# Substitutions in a helical minibinder against an Actinomycetota UPF0102 protein

The starting design was an 83-residue minibinder with two helices and a short N-terminal strand, modelled against UPF0102 protein EBY01_01215 from an Actinomycetota bacterium.

Target sequence: MPQFLHHHPLVAKSDKAALLGILGEQLAESYLTHRHYRVIERNWRGVHGEIDLVVTAPDGELVIVEVKARSSGRFGDAIEAIDAEKMRRLHLLARQWCIEHAIRMEYRIDVITLDNFSLPKISHRVGLKS

Starting binder: MFEEEDDFEDDEDGGERALRRTYDNLVFLTRTAEILLEFYRQAKKNGASDDALRELRRLFRLVFRQQRVYRREYQRLERRARQ

Predicted starting complex, target first:
Amino acid sequence: MPQFLHHHPLVAKSDKAALLGILGEQLAESYLTHRHYRVIERNWRGVHGEIDLVVTAPDGELVIVEVKARSSGRFGDAIEAIDAEKMRRLHLLARQWCIEHAIRMEYRIDVITLDNFSLPKISHRVGLKS
Amino acid sequence: MFEEEDDFEDDEDGGERALRRTYDNLVFLTRTAEILLEFYRQAKKNGASDDALRELRRLFRLVFRQQRVYRREYQRLERRARQ
């Protein structure tokens, strides 16, 4: 059994949305590790919300990853931009994470989108600004 | 299928890069199918709703179809590389 299936226990709750969210995070992690990213942190809770993944890129850069997973086959659902409020929260969370871990590296924010969980539709947006 | 923006190579190593890229995608799709299957088994054991289980089966079928597509393409490219 793959190890990362044990990081996010399948609770008794049968809510489709919750299960698909957990699946999406597991698939995003698998996608990143296949591309030689190293996972440092999962589902870290800060004052302003939660970081889905903290990873290092193959070149050593610190990356804060937001995972967007959607189960619907809705037409036209490509990579969705993160609005300014969410981006601000991600930056606050990233800075808080760095402070708590005594990390002084610069970071970037990436988004992984798993539209309809169809694997032609995994999109990895690298280095989102604003 | 992954969207890669800079896979246009025009040299003698183009076939090698295509073979490697297709292999990498095949491996990832195979792992994804394994994750989905195990996730489905656990969700079913833990009493997930019929709606959730139906969606997980649909996702598995999509991934499995793509894995077969990449398997065929890899085999085709591999044969070409060996003559």
């Amino acid at each position: 059994m793959p190890q990362f299936l044990h990081h996010h226990p399948l609770v008794a709750k049968s809510d489709k949305a919750a299960l698909l969210g957990i699946l999406g995070e597991q698939l995003a992690e698998s996608y990143l590790t296949h591309r030689h990213y190293r996972v440092i942190e999962r589902n870290w809770r800060g004052v302003h919300g939660e970081i889905d993944l903290v990873v290092t890129a193959p070149d050593g850069e610190l990356v804060i990853v937001e995972v967007k997973a959607r189960s619907s086959g809705r037409f036209g659902d490509a990579i969705e931009a993160i609005d300014a409020e969410k981006m601000r929260r991600l930056h606050l969370l990233a800075r808080q994470w760095c402070i708590e871990h005594a990390i002084r590296m610069e970071y970037r924010i990436d988004v992984i989108t798993l539209d309809n969980f169809s694997l032609p539709k995994i999109s990895h947006r690298v280095g989102l600004k604003s | 299928m992954f969207e890669e923006e800079d896979d246009f190579e025009d040299d003698e190593d183009g076939g090698e890069r295509a073979l490697r890229r297709t292999y990498d995608n095949l491996v990832f799709l195979t792992r994804t199918a394994e994750i989905l299957l195990e996730f489905y088994r656990q969700a079913k054991k833990n009493g997930a709703s019929d709606d959730a289980l139906r969606e997980l089966r649909r996702l598995f079928r999509l991934v499995f179809r793509q894995q077969r597509v990449y398997r065929r393409e890899y085999q085709r490219l591999e044969r070409r590389a060996r003559q």

All structures and binding outcomes here were predicted by computer, not measured.

The binder's first helix lay along a target helix, with F39 against target L19, I22, L23 and Q26, L36 against L23, and T32 and I35 against L27. On the second helix, binder D51, A52 and E55 gathered around target K16, while R58 and L59 reached the target's loops. Binder F2 rested on target Y31 and R35. Each trial was made from the best design so far, called the parent.

## Trial 1: I35K and N46L

With I35K and N46L, the binder was predicted to grip the target far worse. On the first helix, I35 had packed on target L27 and N46 had grazed target A12. The variant had no reliable pose. Putting a charge against leucine is a plausible cause, though N46L may have contributed.

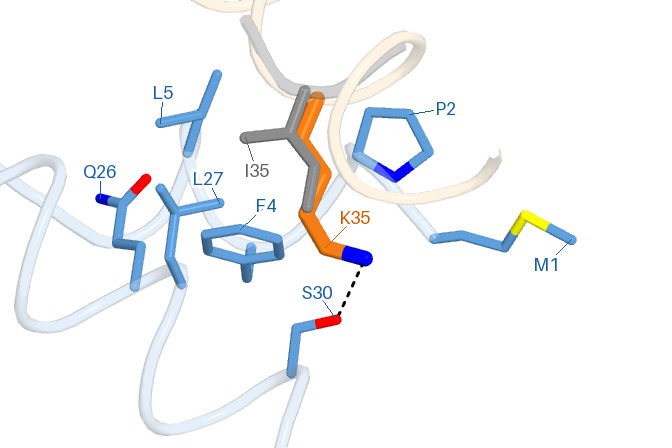
I35K beside target Q26, L27 and S30, with the old side chain gray, the new one orange and target residues blue. Only one of the repeated predictions is pictured each time, with dashes for its possible hydrogen bonds; some don't hold up in repeat predictions, and the text doesn't count them.

## Trial 2: D24H and R58S

Against the parent, D24H with R58S lost on predicted binding. Position 24 only brushed target H34 either way. R58 had hydrogen-bonded to target N116 and the backbone of S71, whereas serine held no steady contact. Its shorter reach is the more obvious suspect.

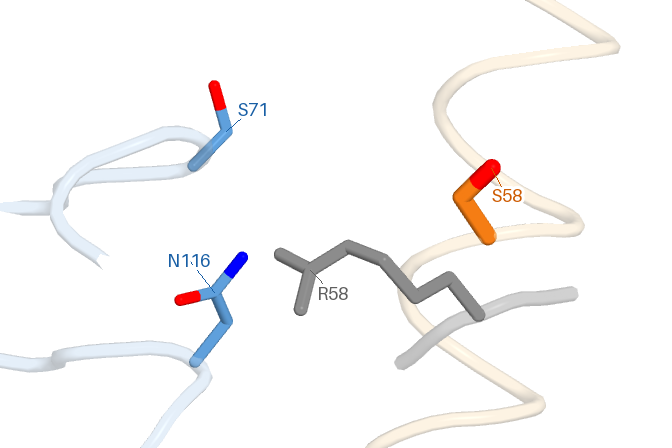
R58S with target S71 and N116.

## Trial 3: L29F and L59M

Relative to the parent, L29F with L59M was predicted to bind worse. Position 29, on the first helix, still packed on target L119. Methionine at 59 kept target F117 but exchanged N116 for L23. Both sites stayed hydrophobic and in contact, so the loss has no clear explanation.

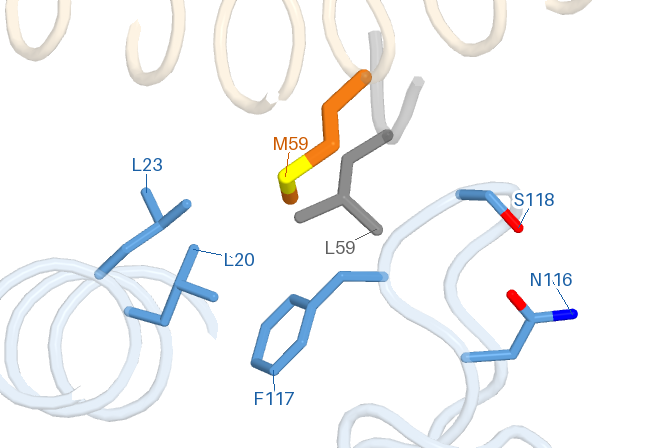
L59M near target L23, N116 and F117.

## Trial 4: D51I and A52Q

Given D51I and A52Q, the variant was expected to fall far short of the parent. D51 had formed a salt bridge with target K16, and A52 had packed on the same lysine. No dependable pose remained. Losing the charge pair, adding bulk beside it, or both could be responsible.

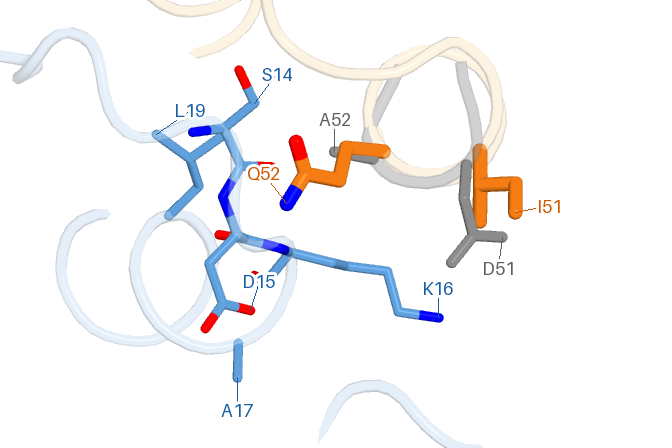
D51I and A52Q near target K16, with the variant laid onto the earlier design's pose.

## Trial 5: F2S and Q66N

F2S with Q66N came out as affinity-reducing in the prediction. Serine gave up the aromatic ring's packing on target Y31 and R35. Position 66, on the second helix, went from skimming target P120 to skimming S118 and L119. The pose shifted and binder L29 left target L119, perhaps because F2 had steadied that end.

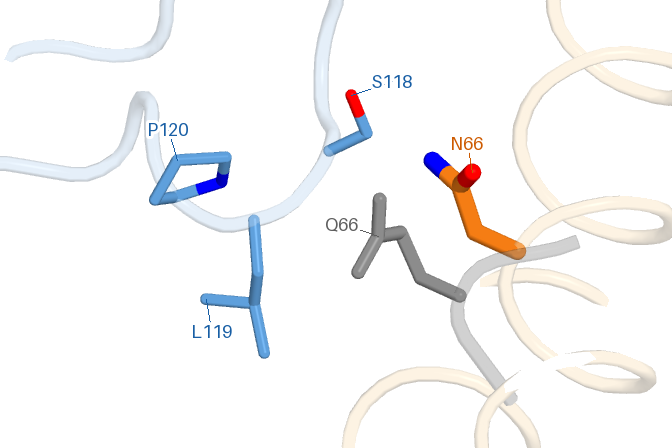
Q66N with target S118, L119 and P120.

## Trial 6: D6W and L36I

D6W and L36I together raised the predicted affinity, and this variant became the parent. Position 6, in a binder loop, made no steady target contact as either residue. Position 36 packed on target L23 before and after. Isoleucine's branching might fit there better, but the contacts do not explain the gain, and neither substitution was tried alone.

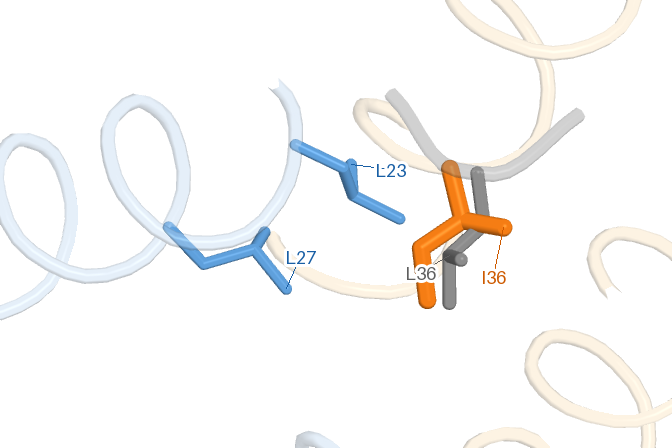
L36I with target L23 and L27.

## Trial 7: F39I

With F39I, the modelled grip on the target weakened. Isoleucine kept target I22 and L23 and picked up L5, but lost L19 and Q26. Binder A43 and I35 took up those lost partners, and binder F28 traded target H34 for P120. The rearrangement apparently could not replace the broad aromatic ring.

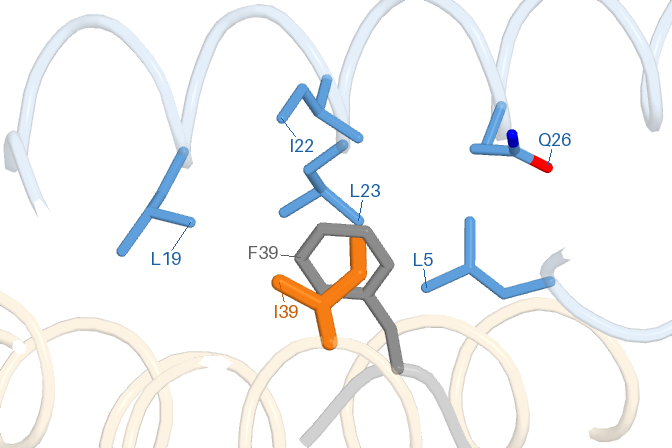
F39I among target L5, L19, I22, L23 and Q26.

## Trial 8: F39V

F39V lost to the parent on computed binding. Valine only grazed target L19, L23 and Q26, where phenylalanine had packed. Binder F28 again left target H34, and new contacts from binder M1, V27 and I35 did not compensate. Being hydrophobic seems insufficient here without the size to span the patch.

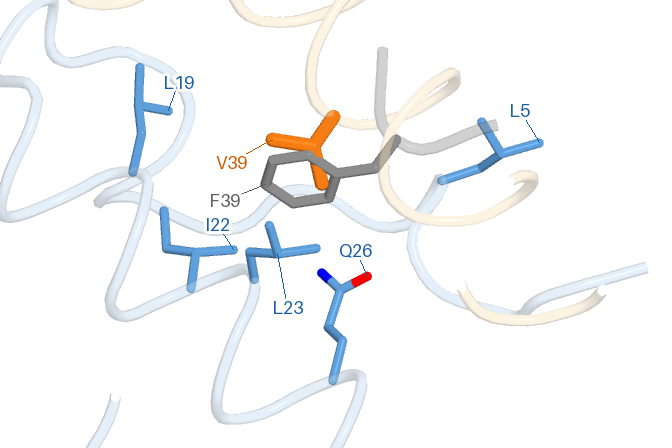
F39V with target L19, I22, L23 and Q26.

## Trial 9: E55D

The E55D variant was predicted to bind worse than the parent. Glutamate had packed on target K16 and L20. Aspartate stayed on K16 and even formed a salt bridge with it, but no longer reached L20. Binder V27 also gained target H34. The longer side chain's packing may be worth more than an added charge pair.

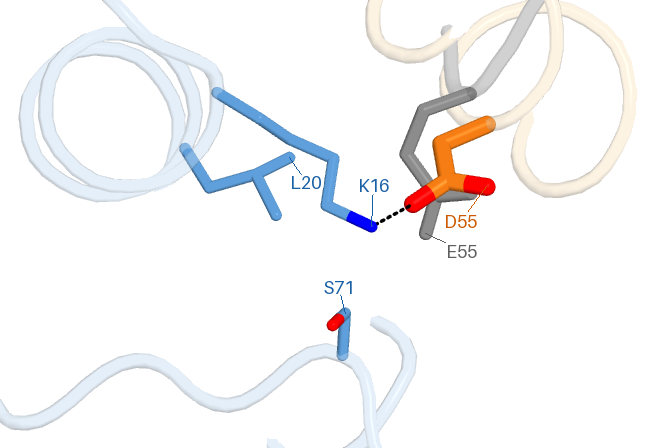
E55D with target K16, L20 and S71.

## Trial 10: A52Y and L56I

With A52Y and L56I, binding was expected to fall well below the parent's. On the second helix, A52 had sat against target K16, and L56 had lightly touched target L20 and L23. The variant could not be placed with confidence. Crowding by tyrosine seems plausible, although L56I was not tested separately.

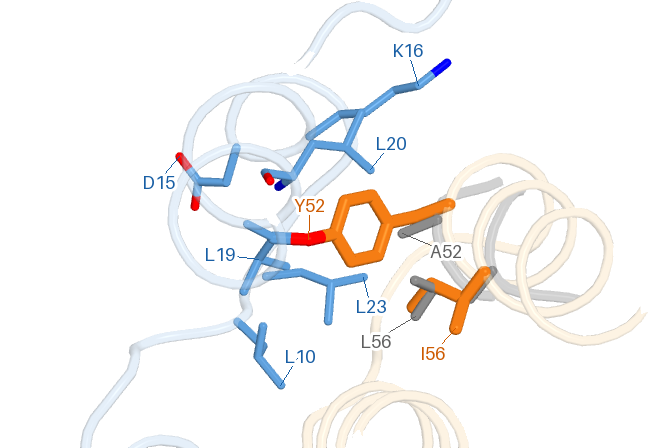
A52Y and L56I near target K16, L19, L20 and L23.

## Trial 11: I36W and Q66M

I36W with Q66M was predicted to be strongly affinity-reducing. I36 had packed on target L23, while Q66 had only brushed target L119. No convincing pose emerged. Tryptophan may be too large for a site that took leucine and isoleucine, though the methionine cannot be cleared.

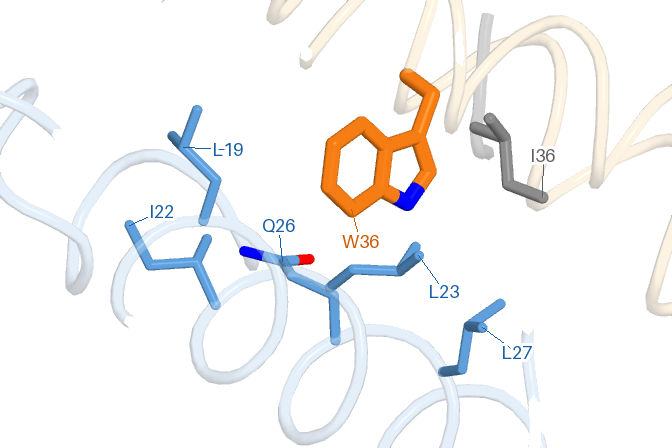
I36W near target L23 and L27.

## Trial 12: Q75K

Q75K left the predicted affinity about where it was, and the parent was kept. Neither residue at this position, late in the second helix, steadily touched the target. Elsewhere, binder V27 gained packing on target H34 and binder R58 a hydrogen bond to target N116, without evident benefit.

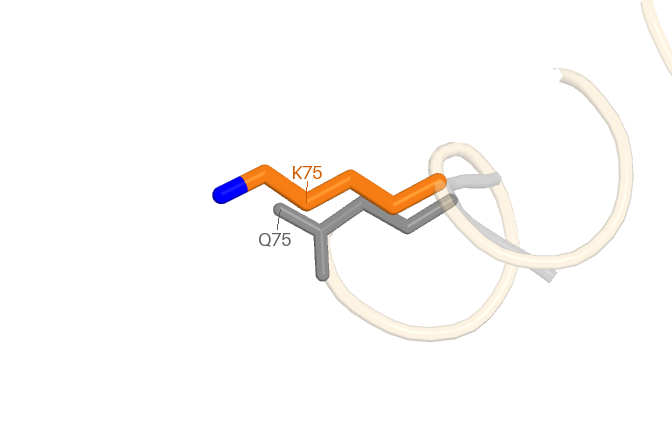
Q75K, with the old binder laid onto the new pose and no target residue close enough to draw.

## Trial 13: I35A and S49F

With I35A and S49F, the computed grip was far poorer, and there was no trustworthy pose. Alanine removed most of the side chain that had packed on target L27. S49, in the loop between the helices, had had no steady target contact. As in trial 1, losing I35 is a reasonable suspect, but it was again not isolated.

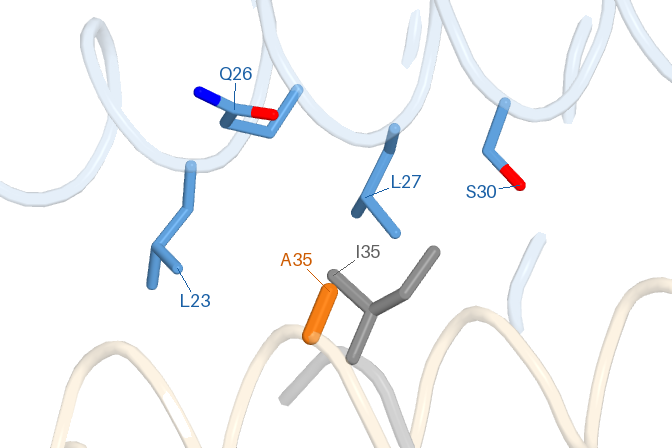
I35A near target L23, Q26, L27 and S30.

## Trial 14: A52E

Against the parent, A52E lost on predicted binding by a wide margin. Alanine had packed on target K16, and although glutamate could in principle pair with lysine, the variant found no reliable pose. This substitution came alone. With the glutamine and tyrosine variants, it suggests that position 52 has little room.

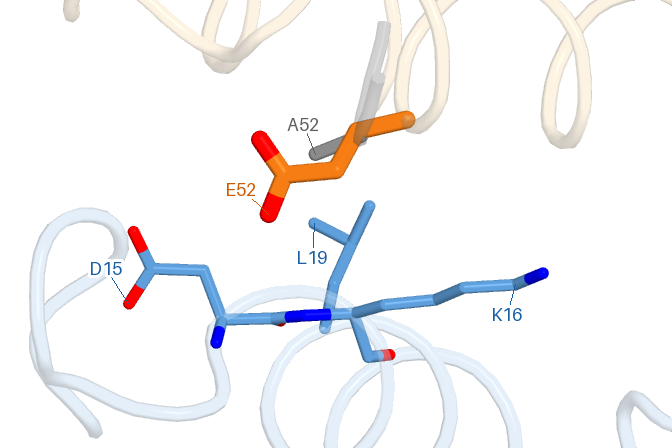
A52E with target D15, K16 and L19.

## Trial 15: L59I

Relative to the parent, L59I was predicted to bind better, and it was carried forward. Leucine had packed on target N116 and F117, and isoleucine kept only F117. The new contacts appeared at the binder's N-terminus: M1 packed on target L128, F2 made a backbone hydrogen bond with target V126, and E3 hydrogen-bonded to target S123. Isoleucine's shape may have let the binder settle against the target's strand, though that link is an inference.

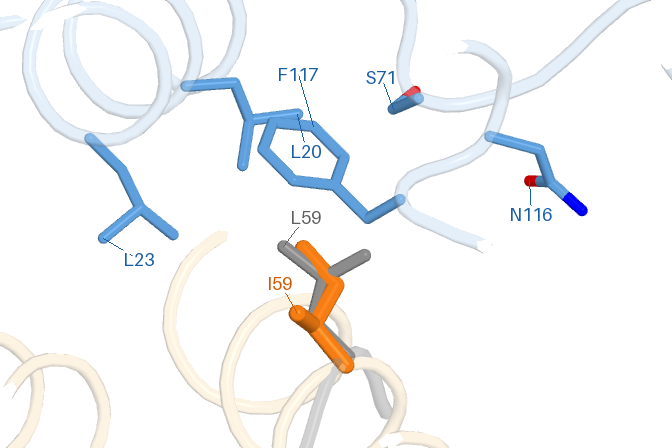
L59I near target N116 and F117.

## Trial 16: F39E

Given F39E, the variant was expected to fall short of its new parent. Glutamate packed on and hydrogen-bonded to target Q26, but abandoned V11, L19, I22 and L23. Binder F28, I35 and A43 gained contacts, while binder W6 lost the packing on target Y31 and the backbone hydrogen bond to I122 that it had in this parent. A polar bond seems a poor trade for covering the hydrophobic patch.

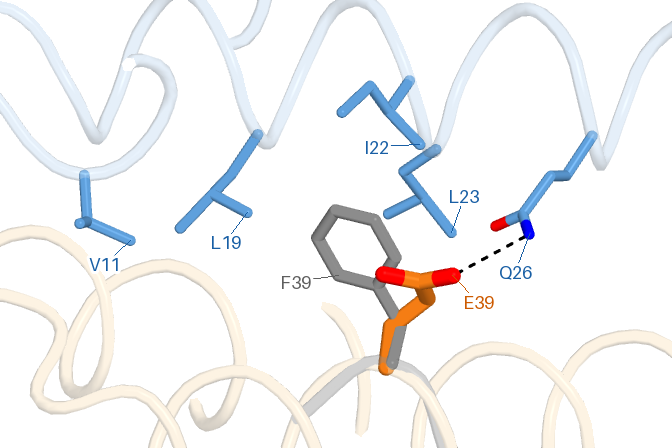
F39E among target V11, L19, I22, L23 and Q26.

## Trial 17: N25Y and Q66N

N25Y with Q66N was roughly affinity-neutral in the prediction, so the parent stayed. Tyrosine gave position 25, on the first helix, new packing on target P120. N66 hydrogen-bonded to the backbone of target L119, which glutamine had only grazed. Binder E3 lost its bond to target S123, so gains and losses may have cancelled.

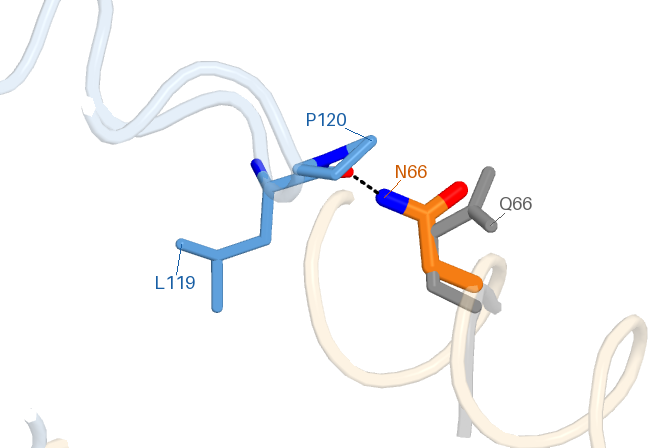
Q66N with target L119 and P120.

## The design with D6W, L36I and L59I

The best design was the trial 15 variant, predicted to bind far better than the start, with a confidently modelled interface.

Final binder: MFEEEWDFEDDEDGGERALRRTYDNLVFLTRTAEIILEFYRQAKKNGASDDALRELRRIFRLVFRQQRVYRREYQRLERRARQ

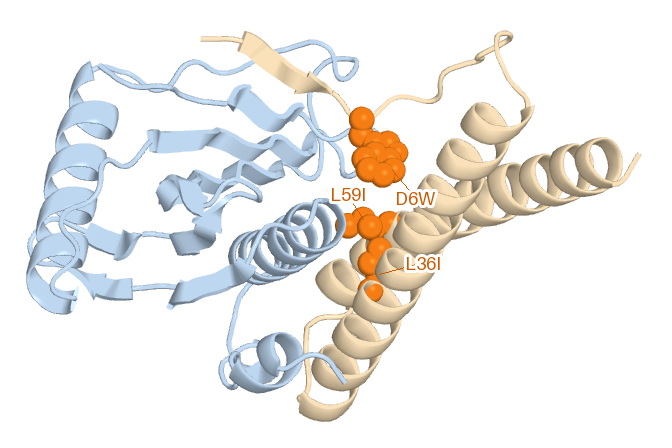
The whole final complex, with the target pale blue, the binder pale orange and side chains that differ from the start as orange spheres.

## What this target wants from a binder

The predictions favor hydrophobic side chains of matched size along the target helix from L19 to L27. Phenylalanine at binder position 39 outperformed smaller or charged replacements. Isoleucines at 35 and 36 covered target L27 and L23, and variants with lysine or alanine at 35, or tryptophan at 36, fared badly, though always alongside another substitution.

Around target K16, the predictions favor alanine at binder 52 and the longer glutamate at 55, with D51 supplying a salt bridge. Larger residues at 52 are best avoided. At the target's loops, they favor isoleucine at 59 against F117, and probably arginine at 58 to reach S71 and N116.

In the final model, binder F2, E4 and W6 made backbone hydrogen bonds with target V126, H124 and I122, and binder W6 and F28 packed on target Y31 and H34. That strand pairing and aromatic cover look worth preserving, whereas added contacts near target L119 and P120 brought no net predicted gain in the pair of substitutions tried last.